Substitutions in a minibinder against tubulin-specific chaperone A

The target is tubulin-specific chaperone A: MSVATRPTLRDLKIKSGVVKRLFNDERSYQKEVENQQKRIDKLISEGADEHDIAKQKEVLQESLNMIPDCQNRLKEAHKELQKCLENKDESWEGTEELKQAEEISEQVSKRNAN

The starting binder, our first reference: SRDERERREAIELVAAALDEGVEREMDVDEVQEAAYAKLRAGGLDIPEFRRIVFEVVKQMDAYQLNPGLEMKETLKRTKADLLKLLQ

Predicted structure:
């Protein structure tokens, strides 16, 4: 059995960055879904060709599929970040890396509580 | 097919963003934004191709867990992995 190495400040920075990117990506996909819905609605109201509407619905479905995948990856990344924060080193106090990691972890936790 | 041609073009645009990252000493966030910007400029900013950027960013993050690997090398290795998709 190996002894787990303690996380470094570099590990914290990398893991918090992963969480932040996934969190922002999820919001971006959700916004894109909203935009695609509006685009489809406009095409229907304008009497657009049935093939063009069907193509846009395929694009919408691809965006919809990305959200669960992003959410699953965010959950896993957040869990890894939380483990890192549970083992934080006293020397991290006052660093920008710790501040950013705690902020993003709290943002993800608050979103999940709602 | 035209879907395959567009996919190859999208991969090449994302590879160009990685090259820009090496040249301009970009971090992961800057490369991600450059990749999205290149897709938009090429008319290829659709969810399927944004997924390429998503996976490239994930690969860069994986390389960054290696404490001996500098950012320029991370970018170069990520580009090599990405270009394997063209083969």
């Amino acid at each position: 059995m190996s002894v787990a190495t303690r996380p470094t400040l570099r590990d914290l920075k990398i893991k918090s960055g992963v969480v932040k990117r996934l969190f922002n990506d999820e919001r971006s996909y959700q916004k894109e879904v909203e935009n695609q819905q509006k685009r489809i609605d406009k095409l229907i109201s304008e009497g657009a060709d049935e093939h063009d509407i069907a193509k846009q619905k395929e694009v919408l479905q691809e965006s919809l599929n990305m959200i669960p995948d992003c959410q699953n990856r965010l959950k896993e990344a957040h869990k890894e970040l939380q483990k890192c924060l549970e083992n934080k080193d006293e020397s991290w106090e006052g660093t920008e890396e710790l501040k950013q990691a705690e902020e993003i972890s709290e943002q993800v936790s608050k979103r999940n509580a709602n | 097919s035209r879907d395959e041609r567009e996919r190859r073009e999208a991969i090449e645009l994302v590879a160009a963003a990685l090259d820009e990252g090496v040249e301009r000493e970009m971090d992961v966030d800057e490369v991600q934004e450059a990749a999205y910007a290149k897709l938009r400029a090429g008319g290829l900013d659709i969810p399927e191709f944004r997924r390429i950027v998503f996976e490239v960013v994930k690969q860069m993050d994986a390389y960054q867990l290696n404490p001996g690997l500098e950012m320029k090398e991370t970018l170069k290795r990520t580009k090599a992995d990405l270009l394997k998709l063209l083969q």

Every structure and outcome here is inferred from computational prediction rather than measured.

Problem: Indicate whether changing binder tyrosine 36 to leucine, methionine 60 to isoleucine and glutamine 64 to alanine raises, lowers or preserves predicted binding.

Solution: It lowers it sharply, leaving no reliable binding arrangement. In the reference, Gln64 makes a backbone hydrogen bond with target Arg10 and rests against target Ile14, while Tyr36 and Met60 hardly meet the target. No single substitution can be blamed.

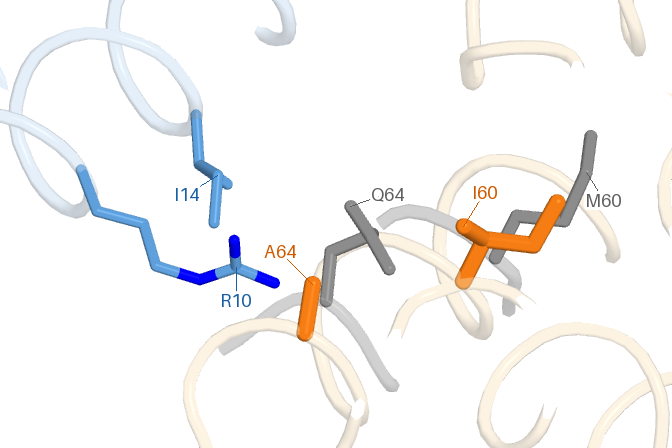
Glutamine 64 to alanine and methionine 60 to isoleucine, with old side chains gray, new ones orange, and target Arg10 and Ile14 blue. Throughout, dashed lines are the polar contacts of just the one model drawn; some don't hold up in repeat predictions, and the text doesn't count them.

Problem: A colleague thinks aspartate 29 to tyrosine weakens binding. Do you agree?

Solution: Yes, predicted binding is far weaker, and the binder cannot be placed with confidence. Asp29 forms a salt bridge with target Arg21, which neutral tyrosine cannot replace.

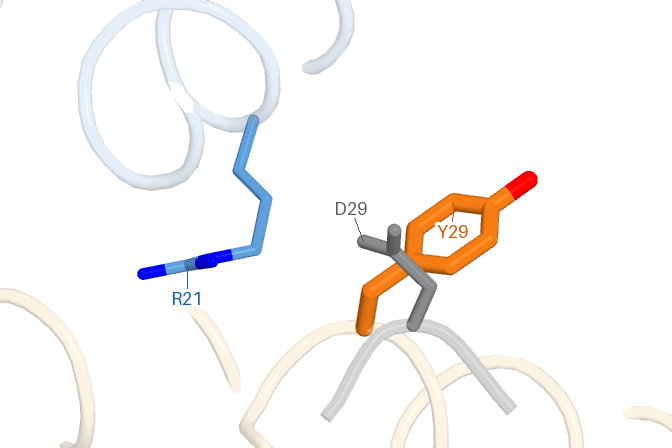
Aspartate 29 to tyrosine, with target Arg21.

Problem: Comment on whether aspartate 61 to asparagine, glutamine 64 to methionine and proline 67 to leucine together favour binding.

Solution: They strongly disfavour predicted binding, and the pose becomes uncertain. Asp61 touches target Val18 and pairs with target Arg21, so losing its charge is a plausible cause, though the other substitutions, near target Arg10, may contribute.

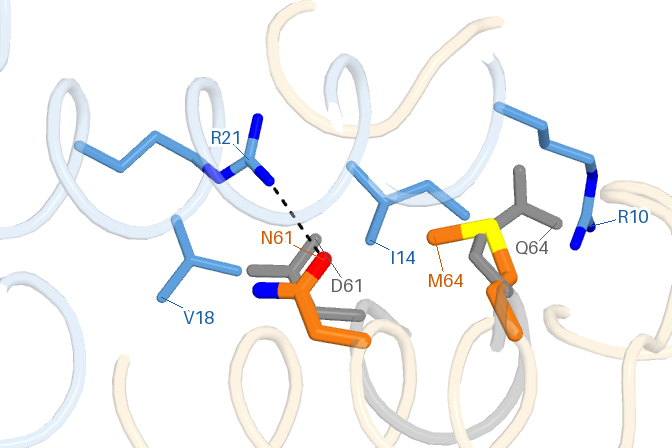
Aspartate 61 to asparagine and glutamine 64 to methionine, with target Arg10, Ile14, Val18 and Arg21.

Problem: Does arginine 51 to phenylalanine raise, lower or preserve binding?

Solution: It lowers predicted binding. The ring keeps contact with target Met66 but gives up the salt bridge to target Asp69, and binder Glu55 loses its bridge to target Arg73. Packing alone seems insufficient here.

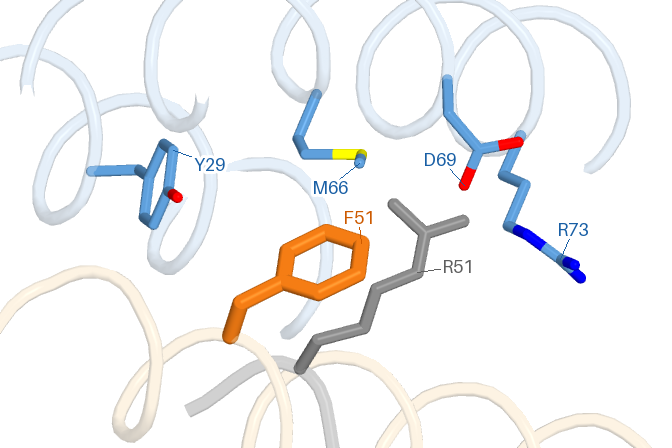
Arginine 51 to phenylalanine, with target Met66, Asp69 and Arg73.

Problem: My colleague expects poorer binding from arginine 50 to proline, phenylalanine 54 to tyrosine and lysine 58 to histidine. What is your opinion?

Solution: Predicted binding is stronger, and this variant becomes the reference. Phe54 lies against target Leu22, Cys70 and Arg73; tyrosine, with its added hydroxyl, hydrogen-bonds to target Asp69 and the Cys70 backbone and reaches target Tyr29 and Met66. His58 still touches target Arg73 without lysine's repelling charge, while position 50 only grazes the target either way. The credit cannot be divided.

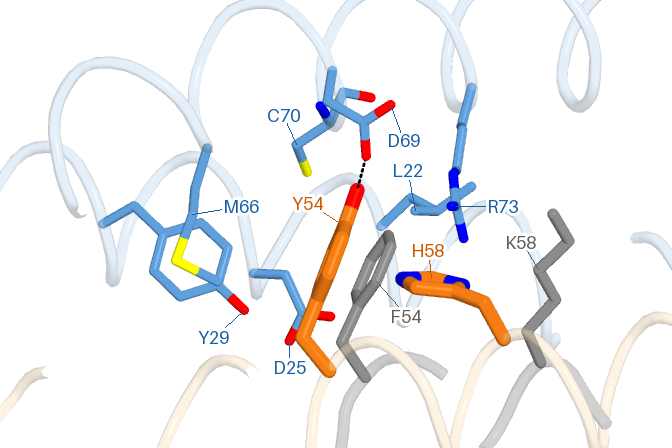
Phenylalanine 54 to tyrosine and lysine 58 to histidine, with target Tyr29, Asp69, Cys70 and Arg73.

Problem: Do glutamate 55 to methionine, aspartate 61 to proline and leucine 69 to glutamate favour or disfavour binding?

Solution: They greatly disfavour modelled binding, and no dependable pose emerges. Salt bridges to target Arg73 and Arg21 become impossible, and proline may distort the helix. Binder Leu69's backbone hydrogen bond with target Arg10 is also at stake.

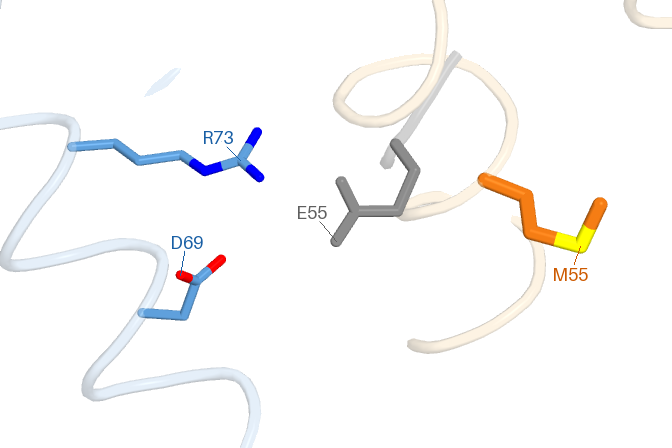
Glutamate 55 to methionine, with target Asp69 and Arg73.

Problem: Indicate how glutamate 48 to alanine with histidine 58 to glutamine affects binding.

Solution: This step raises predicted binding and becomes the reference. Gln58 adds target Leu22 to the Arg73 contact, and Ala48 brushes target Val59 where glutamate had no steady partner. Binder Asp3 also gains a salt bridge with target Lys55. Either substitution could be responsible.

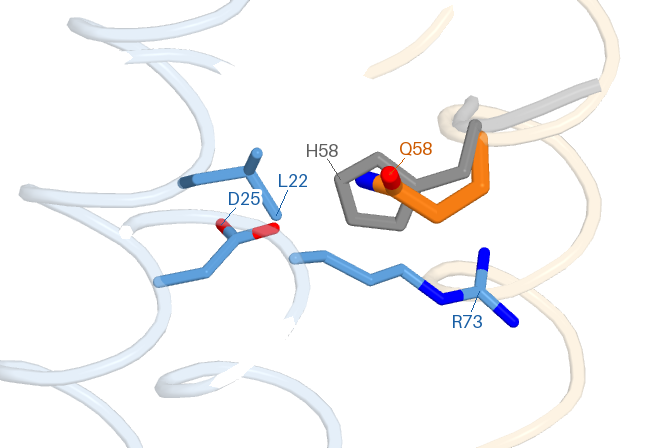
Histidine 58 to glutamine, with target Leu22, Asp25 and Arg73.

Problem: Is it true, as my colleague thinks, that glutamine 64 to valine weakens binding?

Solution: No, predicted binding is comparable, and the reference stays. Gln64 now only skims target Arg10 and Ile14. Valine settles against that isoleucine, a suitable nonpolar partner, without evident gain.

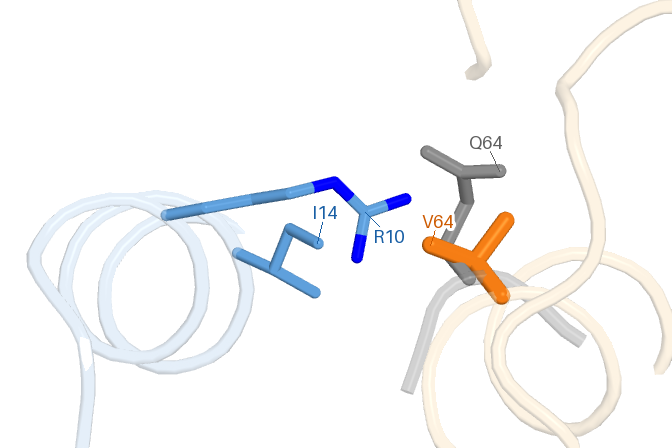
Glutamine 64 to valine, with target Arg10 and Ile14.

Problem: Comment on whether aspartate 61 to isoleucine favours or disfavours binding.

Solution: It strongly disfavours predicted binding. Isoleucine touches target Val18 and Arg21, but the salt bridge is gone, as is binder Gln32's hydrogen bond to target Asp25. The negative charge appears to matter more than packing.

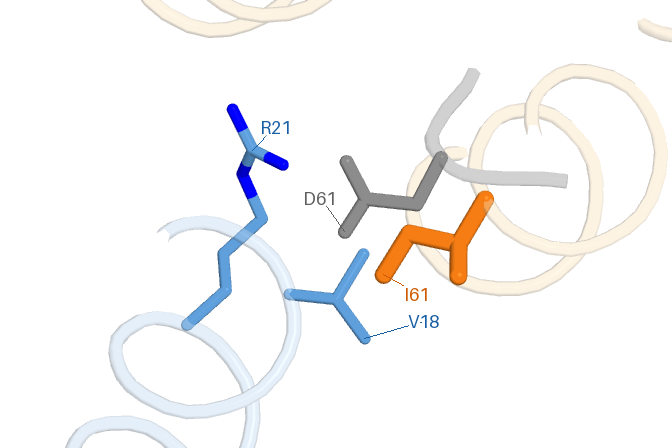
Aspartate 61 to isoleucine, with target Val18 and Arg21.

Problem: Does tyrosine 54 to asparagine with glutamine 64 to methionine raise, lower or preserve binding?

Solution: The pair lowers predicted binding. Asn54 offers a hydrogen bond to target Tyr29 in place of the ring's broad packing and its bond to target Asp69. Met64 engages target Arg10 and Ile14, apparently without compensating.

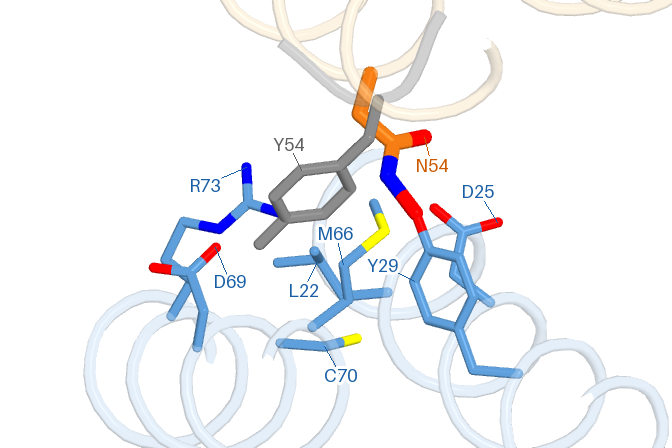
Tyrosine 54 to asparagine, with target Leu22, Tyr29, Met66 and Asp69.

Problem: My colleague expects weaker binding from aspartate 29 to tyrosine, aspartate 45 to tyrosine and tyrosine 54 to leucine. Do you?

Solution: Yes, computed binding is far weaker. The new tyrosines touch target Arg21 and Glu32 but forfeit salt bridges to target Arg21 and Arg39. Leu54 reaches only target Asp25 and Arg73. Since the position 29 substitution is damaging alone, it may explain much of this.

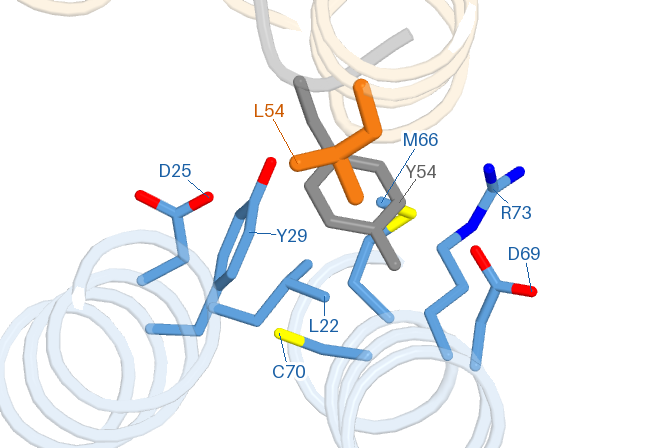
Tyrosine 54 to leucine, with target Asp25, Tyr29, Met66 and Arg73.

Problem: Comment on how arginine 51 to valine, glutamine 64 to arginine and leucine 65 to phenylalanine affect binding.

Solution: They disfavour predicted binding. Val51 still meets target Met66, and Phe65 target Ile14 and Lys15. However, Arg64 brings positive charge beside target Arg10, and binder Tyr54 loses contact with target Leu22 and Arg73; either might be costly.

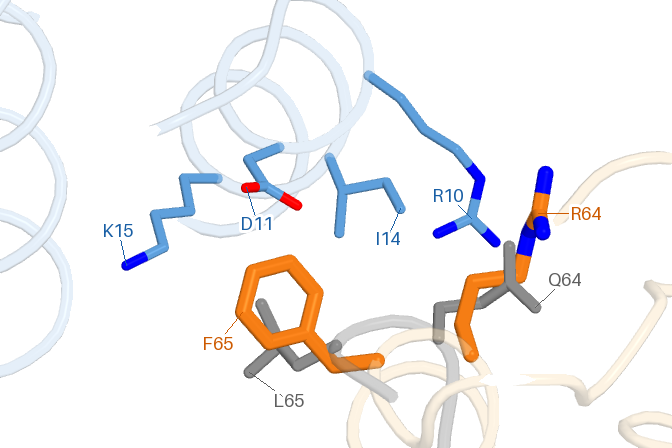
Leucine 65 to phenylalanine and glutamine 64 to arginine, with target Arg10, Ile14 and Lys15.

Problem: Indicate what glutamine 32 to histidine, arginine 51 to lysine and glutamate 55 to arginine do to binding.

Solution: They lower predicted binding greatly. Lys51 stays against target Met66, but His32 loses the hydrogen bond to target Asp25, and the charge reversal at 55 removes the bridge to target Arg73. These polar losses probably contribute.

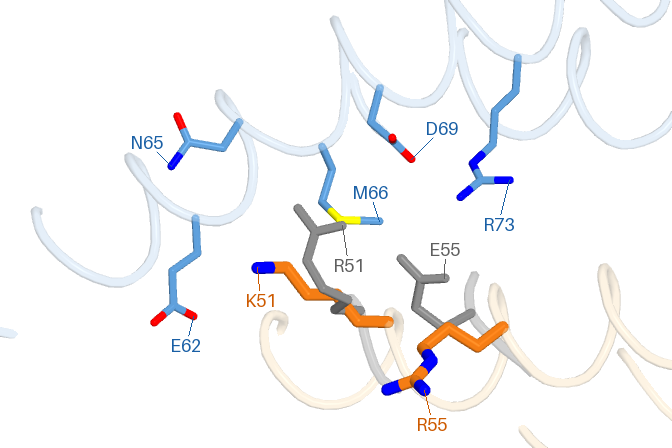
Arginine 51 to lysine and glutamate 55 to arginine, with target Met66, Asp69 and Arg73.

Problem: Does valine 28 to tyrosine weaken binding, as my colleague suspects?

Solution: Yes, predicted binding falls steeply. Both side chains lie against target Arg21, so the contacts do not explain the result.

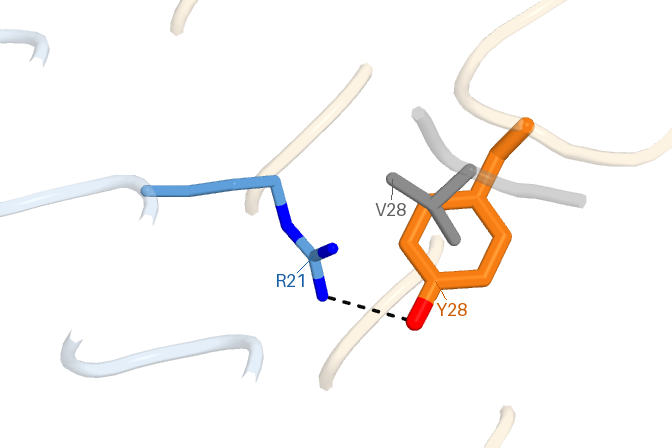
Valine 28 to tyrosine, with target Arg21.

Problem: Does aspartate 61 to lysine favour or disfavour binding?

Solution: It strongly disfavours predicted binding, with no trustworthy pose. A positive side chain replaces the acidic partner of target Arg21, presumably turning attraction into repulsion.

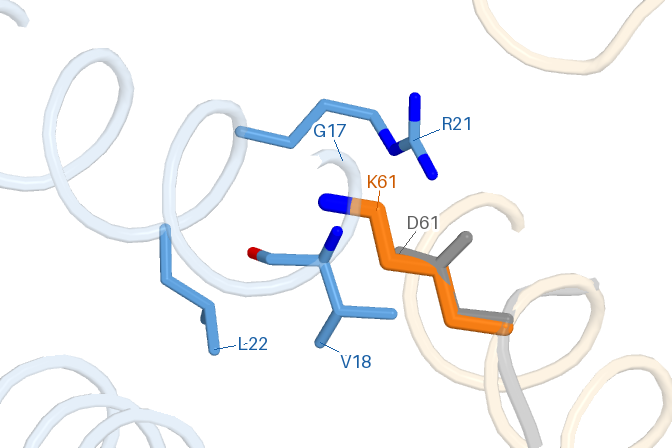
Aspartate 61 to lysine, laid onto the reference pose, with target Val18 and Arg21.

Problem: Indicate whether proline 50 to arginine raises, lowers or preserves binding.

Solution: It raises predicted binding, and this return to the starting residue joins the reference. Proline touches only target Met66; arginine also lies along target Tyr29 and forms a salt bridge with target Glu32. These gains, perhaps with arginine's better fit in a helix, seem to outweigh binder Gln32's lost bond to target Asp25.

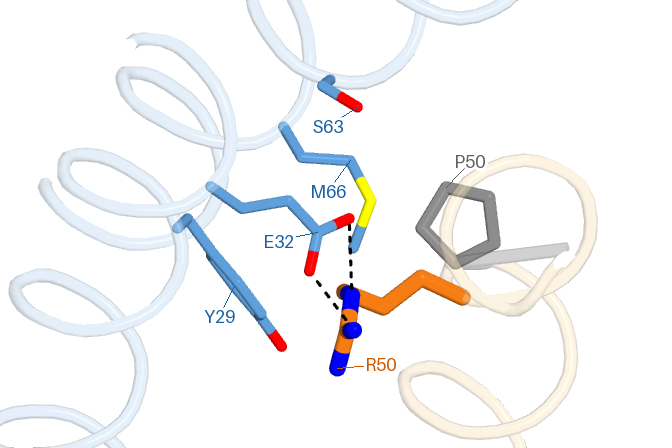
Proline 50 to arginine, with target Tyr29, Glu32 and Met66.

Problem: My colleague thinks proline 47 to tyrosine gives poorer binding. Is that so?

Solution: Yes, predicted binding is poorer. Proline fits against target Glu32 and Gln36, whereas tyrosine keeps only the former. Although binder Arg50 gains a hydrogen bond to target Ser28, the compact proline seems better suited.

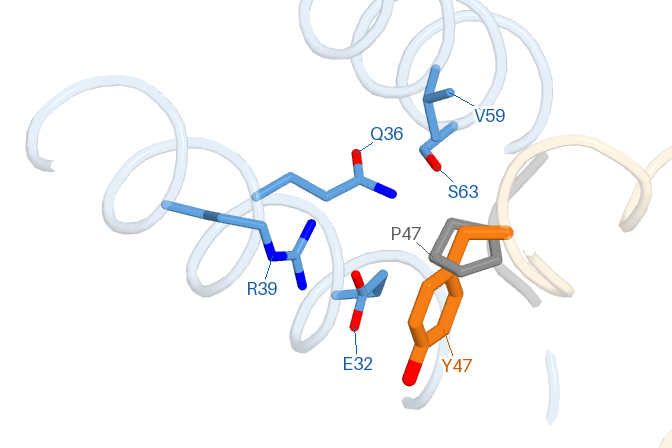
Proline 47 to tyrosine, with target Glu32 and Gln36.

The best design of the series, predicted to bind far better than the start, carries glutamate 48 to alanine, phenylalanine 54 to tyrosine and lysine 58 to glutamine: SRDERERREAIELVAAALDEGVEREMDVDEVQEAAYAKLRAGGLDIPAFRRIVYEVVQQMDAYQLNPGLEMKETLKRTKADLLKLLQ

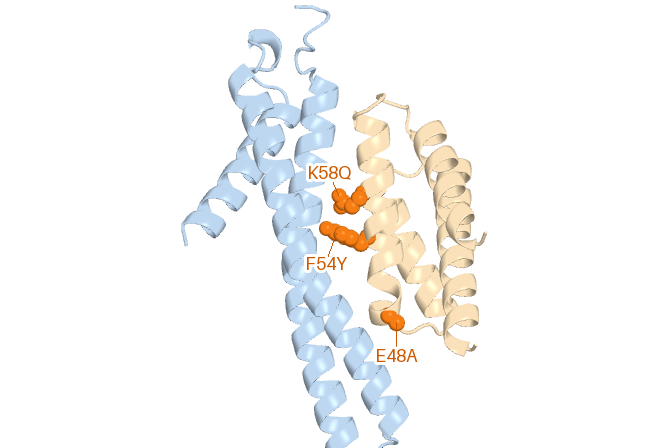
The final complex, with the target pale blue, the binder pale orange and side chains that differ from the start as orange spheres.

What, then, does this target want? The predictions favour acidic partners for its arginines: binder Asp29 and Asp61 for target Arg21 and, on less direct evidence, binder Glu55 for target Arg73 and binder Asp45 for target Arg39. They favour tyrosine at 54, combining a hydrogen bond with packing among target Leu22, Tyr29, Met66, Cys70 and Arg73. Arginines at 50 and 51 cover target Met66 while reaching its acidic neighbours. Alanine at 48 and neutral glutamine at 58 are favoured as a pair, and position 64 tolerates valine.

The predictions argue against removing or reversing those negative charges, replacing the ring at 54 with a smaller side chain, and placing bulky aromatic residues at binder positions 28, 47 or 51.